Reading substitutions in a minibinder against a halobacterial thioesterase

The target is a YbgC/FadM family acyl-CoA thioesterase from Halobacteria.

Target sequence: MGTTDNTGQSDFQPVFENRVRFAETDQQGIVFYGEYFTFQDEAVSQLFRDIDYDYDRMHEDGWQVHVANTELNYRNAAEFGDVIVNELRVAEIGTASFTVDYRAKRAADDQLLVDGSVTHVAVDLETERPTRVPDAFREGVTAFQGGLPDS

Starting binder: SGFSIKLDFEYDEDAPAPSDPDASRYVLSEMKVKDADGKERDPPALSQIPGASFPNPLAEKLSDNTYARTFKVGKNKVKTTSKFN

Predicted starting complex, target first:
């Protein structure tokens, strides 16, 4: 006990903590699996703020993001009243898209609850077509985490 | 590994324009669920996956032992069903 074998993934950054609310659970007190997509979305919003490129800036610069796909792997259940630490890293930035890795851990015991990823497409507000992820966004990611993880 | 849920969204230029200016024309095109052994399952079996739940009191009842619950992925709402044994 006490080893942090996942420290090889130290490029994950904790960005958002939440305490599980009753409305987010079922009758057994277990977090409904769909709520983790909300936790992921809130964490991604915080990542954008942390890289100084939030939704307001995206709109001012003429683009927005849409989710193209996401996958979550459910490892362990969380219960009402648990504190979840949501961690992210940007795994890949393509021409008009980027993928964010996600994991959720219970604060009390550092147990991995859920992990996965979400891919966003950058879309021009006027044309509604994919558009290039701006250099400022790419630079913000580099400043936040030091680069992209190896594949 | 545990169970997984994968959602894919695709741009649908033929979808009705959303009334909410923040809504997305990237619509759910596929939902895949895999169990702990990696075998693909139909989405209506989500209630049998570890961590799947009994109905929330606010869930929409569809029939005996079957309830719908909605969650968000970005700007999209995804409606799913839960069955209770």
């Amino acid at each position: 006990m006490g080893t942090t074998d996942n420290t090889g993934q130290s490029d994950f950054q904790p960005v958002f903590e939440n305490r599980v609310r009753f409305a987010e659970t079922d009758q057994q007190g277990i977090v409904f699996y769909g709520e983790y997509f909300t936790f992921q979305d809130e964490a991604v919003s915080q990542l954008f703020r942390d890289i100084d490129y939030d939704y307001d800036r995206m709109h001012e610069d003429g683009w927005q993001v849409h989710v193209a796909n996401t996958e979550l792997n459910y490892r362990n259940a969380a219960e009402f009243g648990d504190v979840i630490v949501n961690e992210l890293r940007v795994a890949e930035i393509g021409t008009a898209s980027f993928t964010v890795d996600y994991r959720a851990k219970r604060a009390a015991d550092d147990q991995l609850l859920v992990d996965g990823s979400v891919t966003h497409v950058a879309v021009d507000l006027e044309t509604e077509r994919p558009t290039r992820v701006p250099d400022a966004f790419r630079e913000g990611v580099t400043a936040f985490q030091g680069g992209l993880p190896d594949s | 590994s545990g169970f997984s849920i994968k959602l894919d969204f695709e741009y649908d230029e033929d979808a009705p324009a959303p009334s909410d200016p923040d809504a997305s024309r990237y619509v759910l095109s596929e939902m895949k669920v895999k169990d702990a052994d990696g075998k693909e399952r139909d989405p209506p079996a989500l209630s049998q996956i570890p961590g799947a739940s009994f109905p929330n009191p606010l869930a929409e009842k569809l029939s005996d032992n079957t309830y719908a619950r909605t969650f968000k992925v970005g700007k999209n709402k995804v409606k799913t069903t839960s069955k209770f044994n």

Every structure and binding outcome here is computed, and none comes from measurement.

Q: How would changing the binder's phenylalanine 71 to glycine affect the interaction?

A: It is predicted to weaken it. From its strand, Phe71 rests against the target's Phe32, Tyr33, Gly34 and Phe37. Glycine makes no lasting contact, probably leaving this aromatic patch poorly covered. The starting design remains the parent.

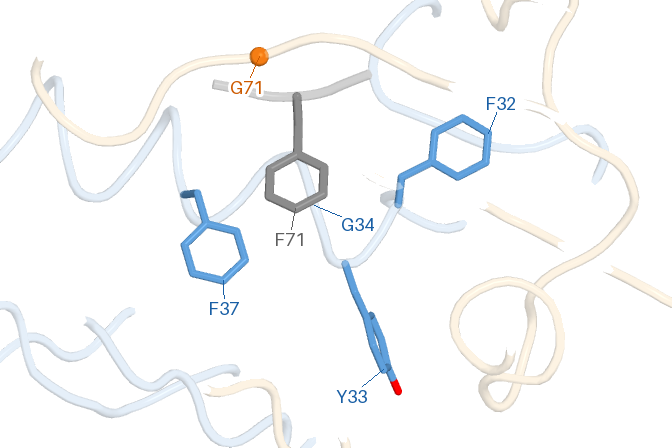
Phenylalanine 71 to glycine beside target Phe32, Tyr33, Gly34 and Phe37, with the old side chain gray, the new residue orange and the target blue. Here and below, any dashes link polar atoms that lie close in one sampled model; some don't hold up in repeat predictions, and the text doesn't count them.

Q: Do leucine 46 to methionine, lysine 75 to threonine and threonine 80 to phenylalanine together leave affinity intact?

A: Yes, predicted affinity holds. Loop residue 46 moves from the target's Tyr33 to Asp26 and Phe32, residue 75 switches its hydrogen bond from Gln64 to His66, and Phe80 trades a hydrogen bond to Tyr33 for broader aromatic packing. Binder Phe54 and Asn56 lose contacts, so gains and losses may cancel. The parent stays.

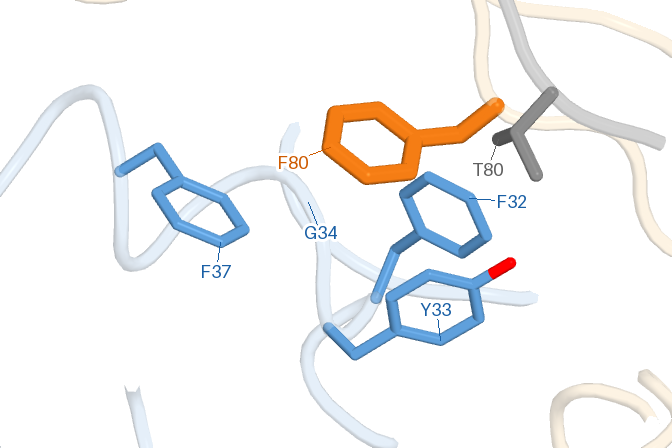
Threonine 80 to phenylalanine, with target Phe32, Tyr33, Gly34 and Phe37.

Q: How does the leucine 7 to valine mutant compare with the parent?

A: The prediction is a close match, and the parent is kept. Valine gives up side-chain contact with the target's Thr70 but keeps the backbone hydrogen bond to it and still touches Phe37. A smaller hydrophobic residue apparently suffices in this first strand.

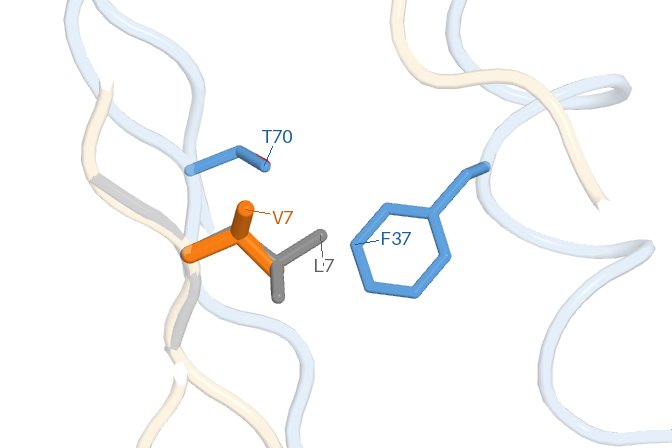
Leucine 7 to valine, with target Phe37 and Thr70.

Q: Does phenylalanine 3 to tyrosine make the binder less effective?

A: No, more effective in the prediction, and this mutant becomes the parent. Both rings lie against the target's Tyr33 and Tyr74, with a backbone hydrogen bond to Tyr74. The hydroxyl gains no evident partner. Binder Pro43 and Pro44 replace Leu46 against Tyr33, but the contacts offer no clear cause.

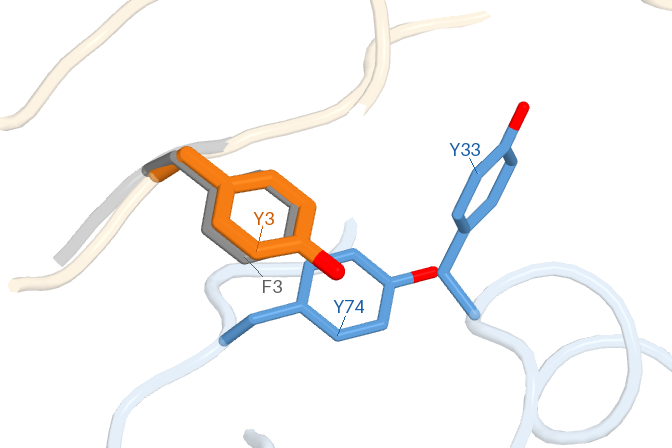
Phenylalanine 3 to tyrosine, with target Tyr33 and Tyr74.

Q: Is phenylalanine 54 to histidine positive, negative or null for affinity?

A: Null, by prediction, so the parent stands. In its loop, Phe54 leans on the target's Gln27, which histidine only grazes. That contact seems to contribute little.

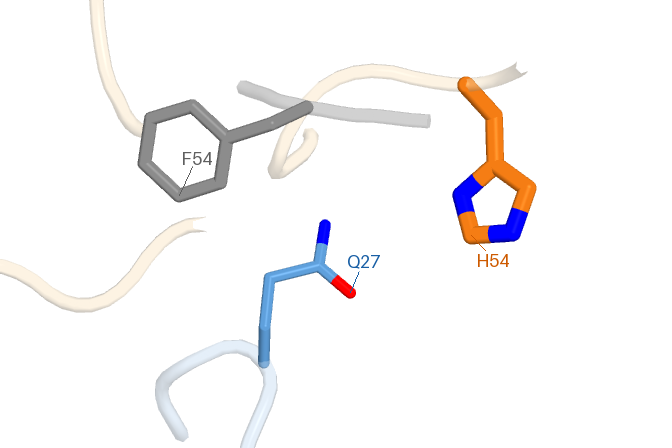
Phenylalanine 54 to histidine near target Gln27, with the old binder overlaid on the new pose.

Q: What would leucine 7 to proline do to the interaction?

A: It is predicted to weaken it greatly, and is dropped. The contacts explain little: proline retains those with the target's Phe37 and Thr70, though binder Ser47 and Ile49 lose Gln28 and Gln27. Unlike leucine or valine, proline lacks a backbone NH and may strain the strand that pairs with the target.

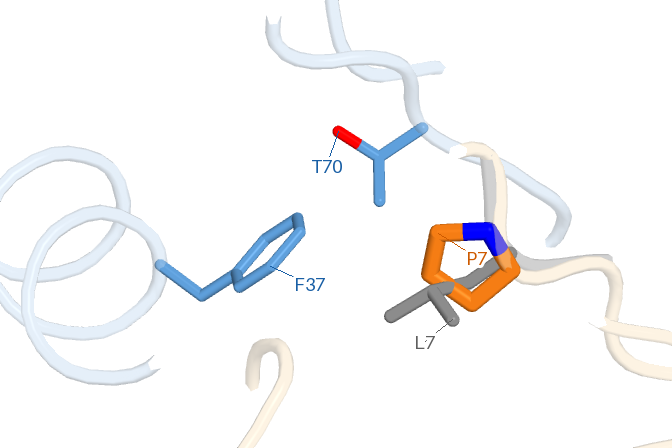
Leucine 7 to proline, with target Phe37 and Thr70.

Q: Does alanine 45 to asparagine preserve affinity?

A: Yes, computed affinity is intact. Neither residue makes lasting target contact from this loop, and the parent is unchanged.

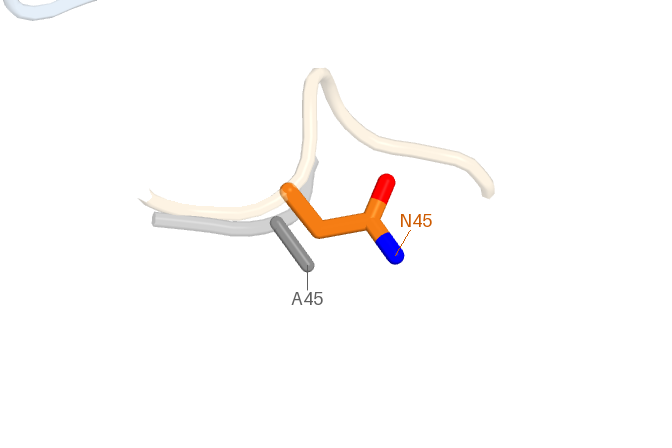
Alanine 45 to asparagine, with no target residue close enough to draw.

Q: Where does the arginine 69 to methionine mutant stand against the parent?

A: About level in predicted affinity, so it is not adopted. On the strand carrying Phe71, the parent's Arg69 touches the target's Phe32; methionine merely brushes Tyr33, while loop contacts reshuffle. The positive charge appears dispensable.

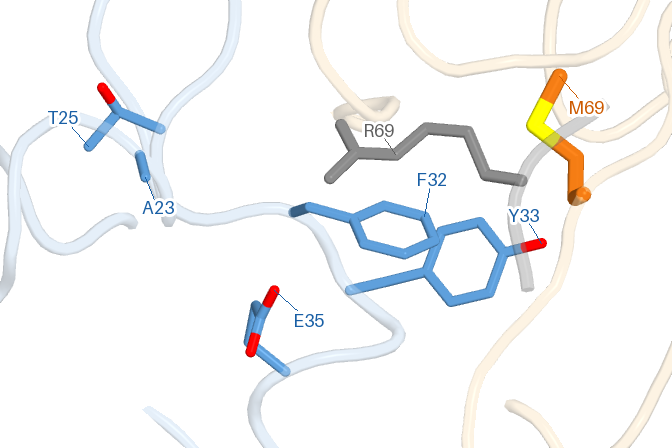
Arginine 69 to methionine, with target Ala23, Thr25, Phe32, Tyr33 and Glu35.

Q: Do valine 27 to proline, phenylalanine 54 to histidine and lysine 72 to arginine make the binder less effective?

A: Yes, far less in the prediction, and the parent stays. None of the new residues holds a target contact. The pose shifts, binder Ser24 and Tyr26 leave the target's His66, and Tyr26 also leaves Val123. Histidine alone is tolerated, and Lys72 scarcely touches the target, so proline in the strand beside Tyr26 is a plausible but unproven cause.

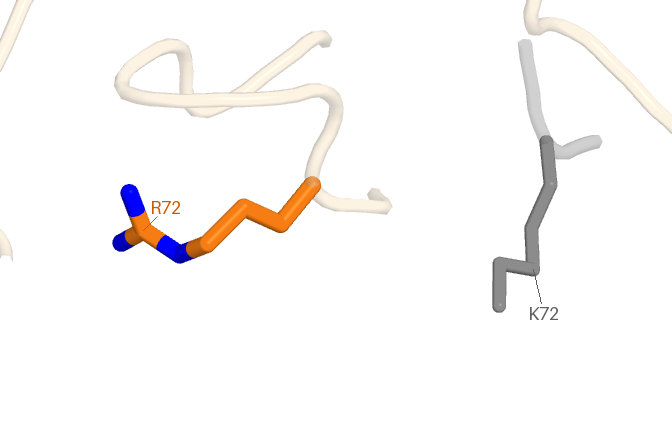
Lysine 72 to arginine, with the old binder overlaid on the new pose and no target residue close enough to draw.

Q: Would you rate serine 53 to glycine positive, negative or null?

A: Null is the prediction. This loop position has no steady target contact before or after, and the parent is retained.

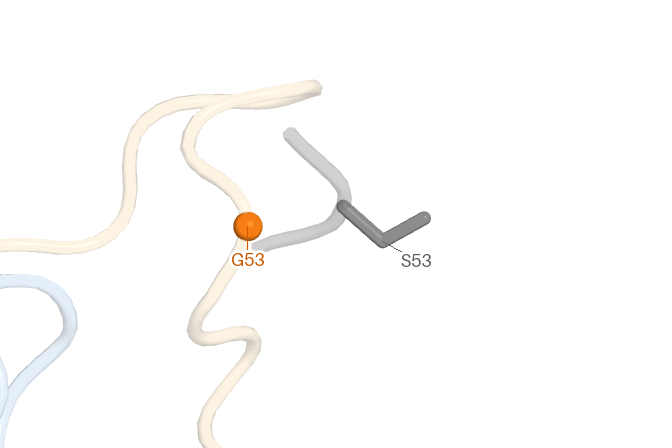
Serine 53 to glycine, with the old binder overlaid on the new pose and no target residue close enough to draw.

Q: How would tyrosine 3 to glutamine, isoleucine 49 to tyrosine and valine 73 to isoleucine change the interaction?

A: They are predicted to weaken it sharply, and are discarded. Gln3 keeps the backbone hydrogen bond but loses the ring's packing against the target's Tyr33 and Tyr74. Tyr49 still meets Gln27 and Gln28, while Ile73 adds Thr70 to its contacts with Phe37 and Val67. The missing ring is the likeliest explanation, though it is not tested alone.

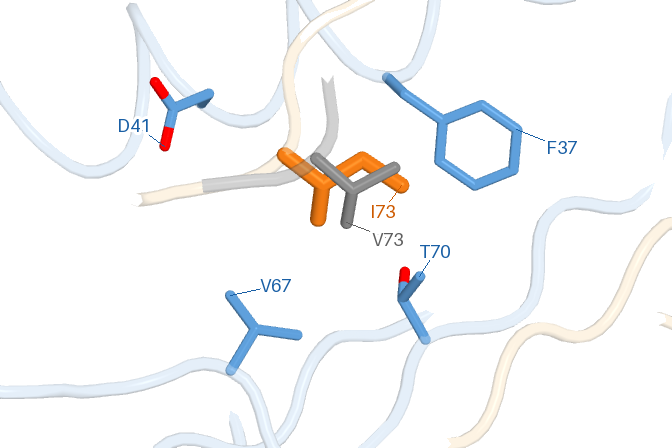
Valine 73 to isoleucine, with target Phe37, Asp41, Val67 and Thr70.

Q: Do aspartate 8 to asparagine, proline 44 to methionine and arginine 69 to asparagine leave affinity intact?

A: Predicted affinity actually rises, making this the new parent. Residue 8 still skims the target's Ala68 and Asn69, residue 44 lets go of Tyr33, and the binder's Asn69 keeps arginine's contact with Phe32. Binder Leu46 returns to Tyr33, Ala52 makes a backbone hydrogen bond to Gln28, and Ser53 meets Ile30. A better-seated loop may be responsible, but no single substitution can take credit.

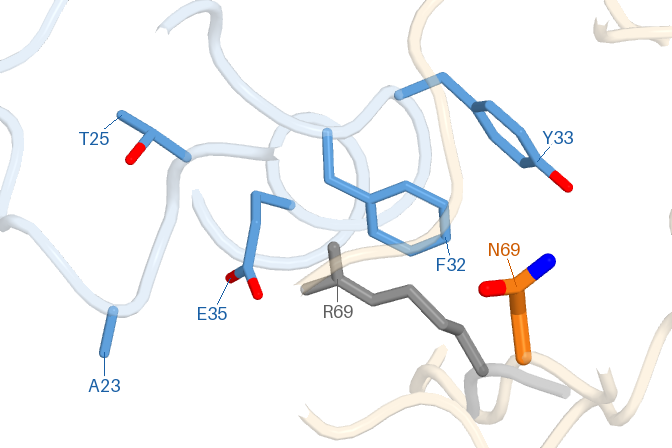
Arginine 69 to asparagine, with target Ala23, Thr25, Phe32, Tyr33 and Glu35.

Q: How does the asparagine 8 to glutamate mutant compare with the parent?

A: Their predicted affinities match closely, and Asn8 stays. Either residue only grazes the target's Ala68 and Asn69, so charge seems unimportant at this strand position.

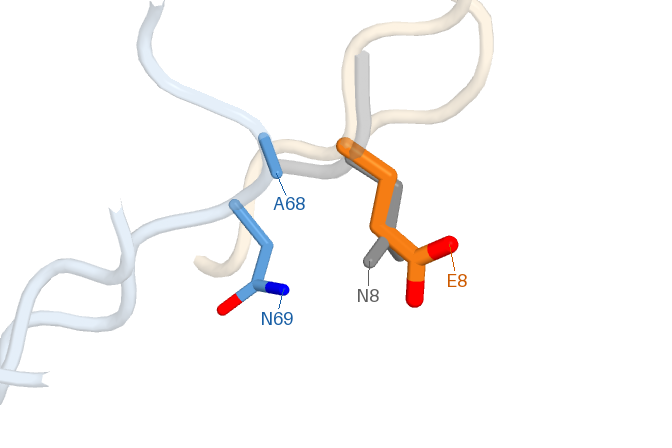
Asparagine 8 to glutamate, with target Ala68 and Asn69.

Q: Does glutamine 48 to aspartate render the binder less effective?

A: No, it is modelled as equally effective. Neither loop residue engages the target steadily, and the parent carries on.

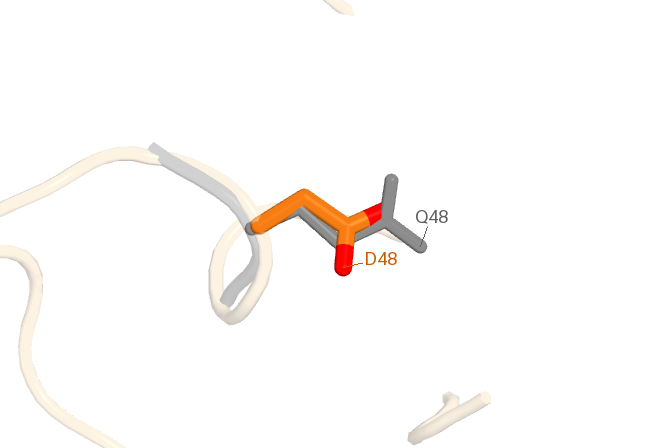
Glutamine 48 to aspartate, with no target residue close enough to draw.

Q: Are phenylalanine 54 to methionine, asparagine 69 to glycine and valine 73 to isoleucine together positive, negative or null?

A: Negative, by prediction, so the parent stands. Met54 keeps the target's Asp26 but loses Gln28, Gly69 hardly reaches Phe32, and Ile73 again adds Thr70. Binder Asn56 also loses Phe32, and Phe71 loses Tyr33. Thinner coverage of the aromatic patch may outweigh the new hydrogen bonds elsewhere.

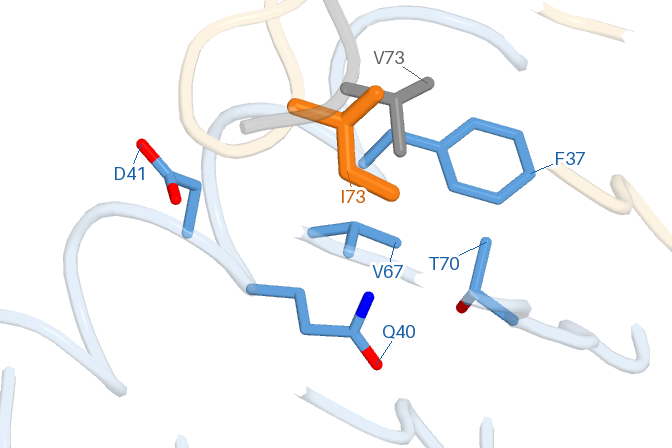
Valine 73 to isoleucine, with target Phe37, Gln40, Asp41, Val67 and Thr70.

Q: What would phenylalanine 54 to alanine, asparagine 56 to glutamine and threonine 80 to valine do to the interaction?

A: They are expected to leave it about the same, and are not adopted. Ala54 preserves the contacts with the target's Asp26 and Gln28. The longer Gln56 keeps Phe32 and adds hydrogen bonds to Glu35 and the Ala23 backbone, while Val80 lacks the hydroxyl that bonds to Tyr33. These changes may offset one another.

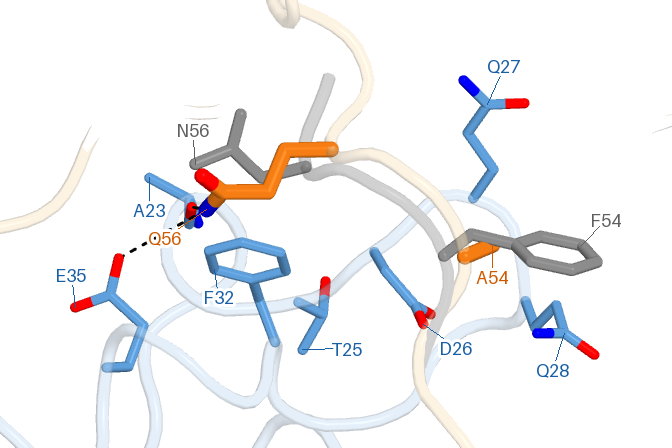
Asparagine 56 to glutamine and phenylalanine 54 to alanine, with target Ala23, Asp26, Gln28, Phe32 and Glu35 among the residues drawn.

Q: Do glycine 2 to isoleucine, asparagine 8 to glutamate and tyrosine 11 to asparagine preserve affinity?

A: No, predicted affinity drops, and the parent stays. Ile2 gains contact with the target's Arg75, but the shorter Asn11 loses tyrosine's hydrogen bond to Glu128. Glu8 alone makes no difference, which points to position 2 or 11, perhaps through that lost bond.

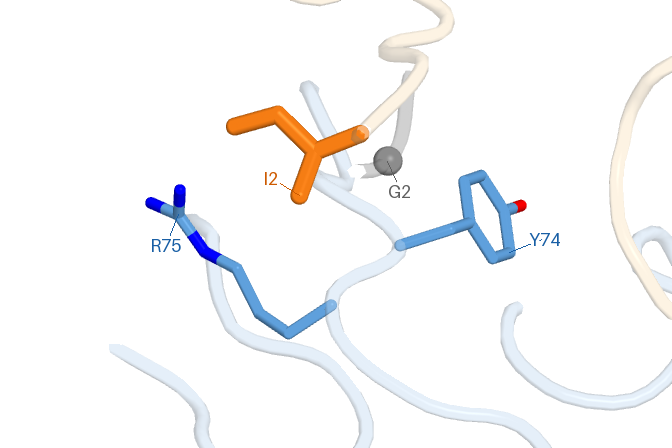
Glycine 2 to isoleucine, with target Tyr74 and Arg75.

Q: How does the serine 82 to arginine mutant measure up to the parent?

A: It is predicted to fall short, and is set aside. From its strand, serine brushes the target's Tyr33, and arginine only brushes Phe32 and Tyr33. These contacts do not explain the drop, though a long, charged side chain may fit poorly beside the aromatic patch.

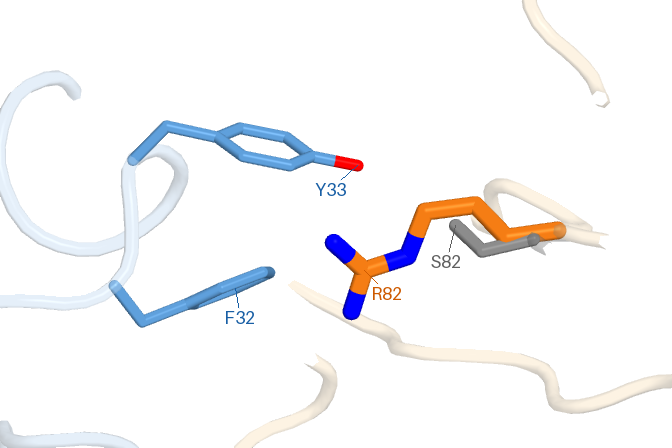
Serine 82 to arginine, with target Phe32 and Tyr33.

The best design overall carries phenylalanine 3 to tyrosine, aspartate 8 to asparagine, proline 44 to methionine and arginine 69 to asparagine, and is predicted to bind better than the starting design.

Final binder: SGYSIKLNFEYDEDAPAPSDPDASRYVLSEMKVKDADGKERDPMALSQIPGASFPNPLAEKLSDNTYANTFKVGKNKVKTTSKFN

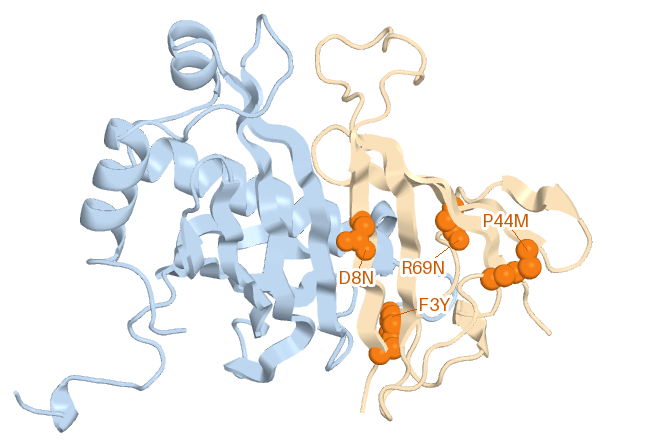
The final complex, with the target pale blue, the binder pale orange and side chains that differ from the start as orange spheres.

For this target, the predictions favor a binder strand that pairs with the backbone of its Ala68, Thr70, Leu72 and Tyr74, through binder positions 9, 7, 5 and 3. They also favor covering the target's Phe32, Tyr33 and Phe37 with an aromatic residue at binder position 3, preferably tyrosine, phenylalanine at 71, and leucine or valine at 7. Binder Tyr11, bonded to Glu128, and Tyr26, against His66 and Val123, look worth keeping.

Binder positions 8, 45, 48, 53 and 54 tolerate the substitutions tried alone, and 69 needs no charge. The predictions disfavor glycine at 71, proline at 7 and arginine at 82. Glutamine at 3, proline at 27 and isoleucine at 73 also call for caution, though each appears only in combinations.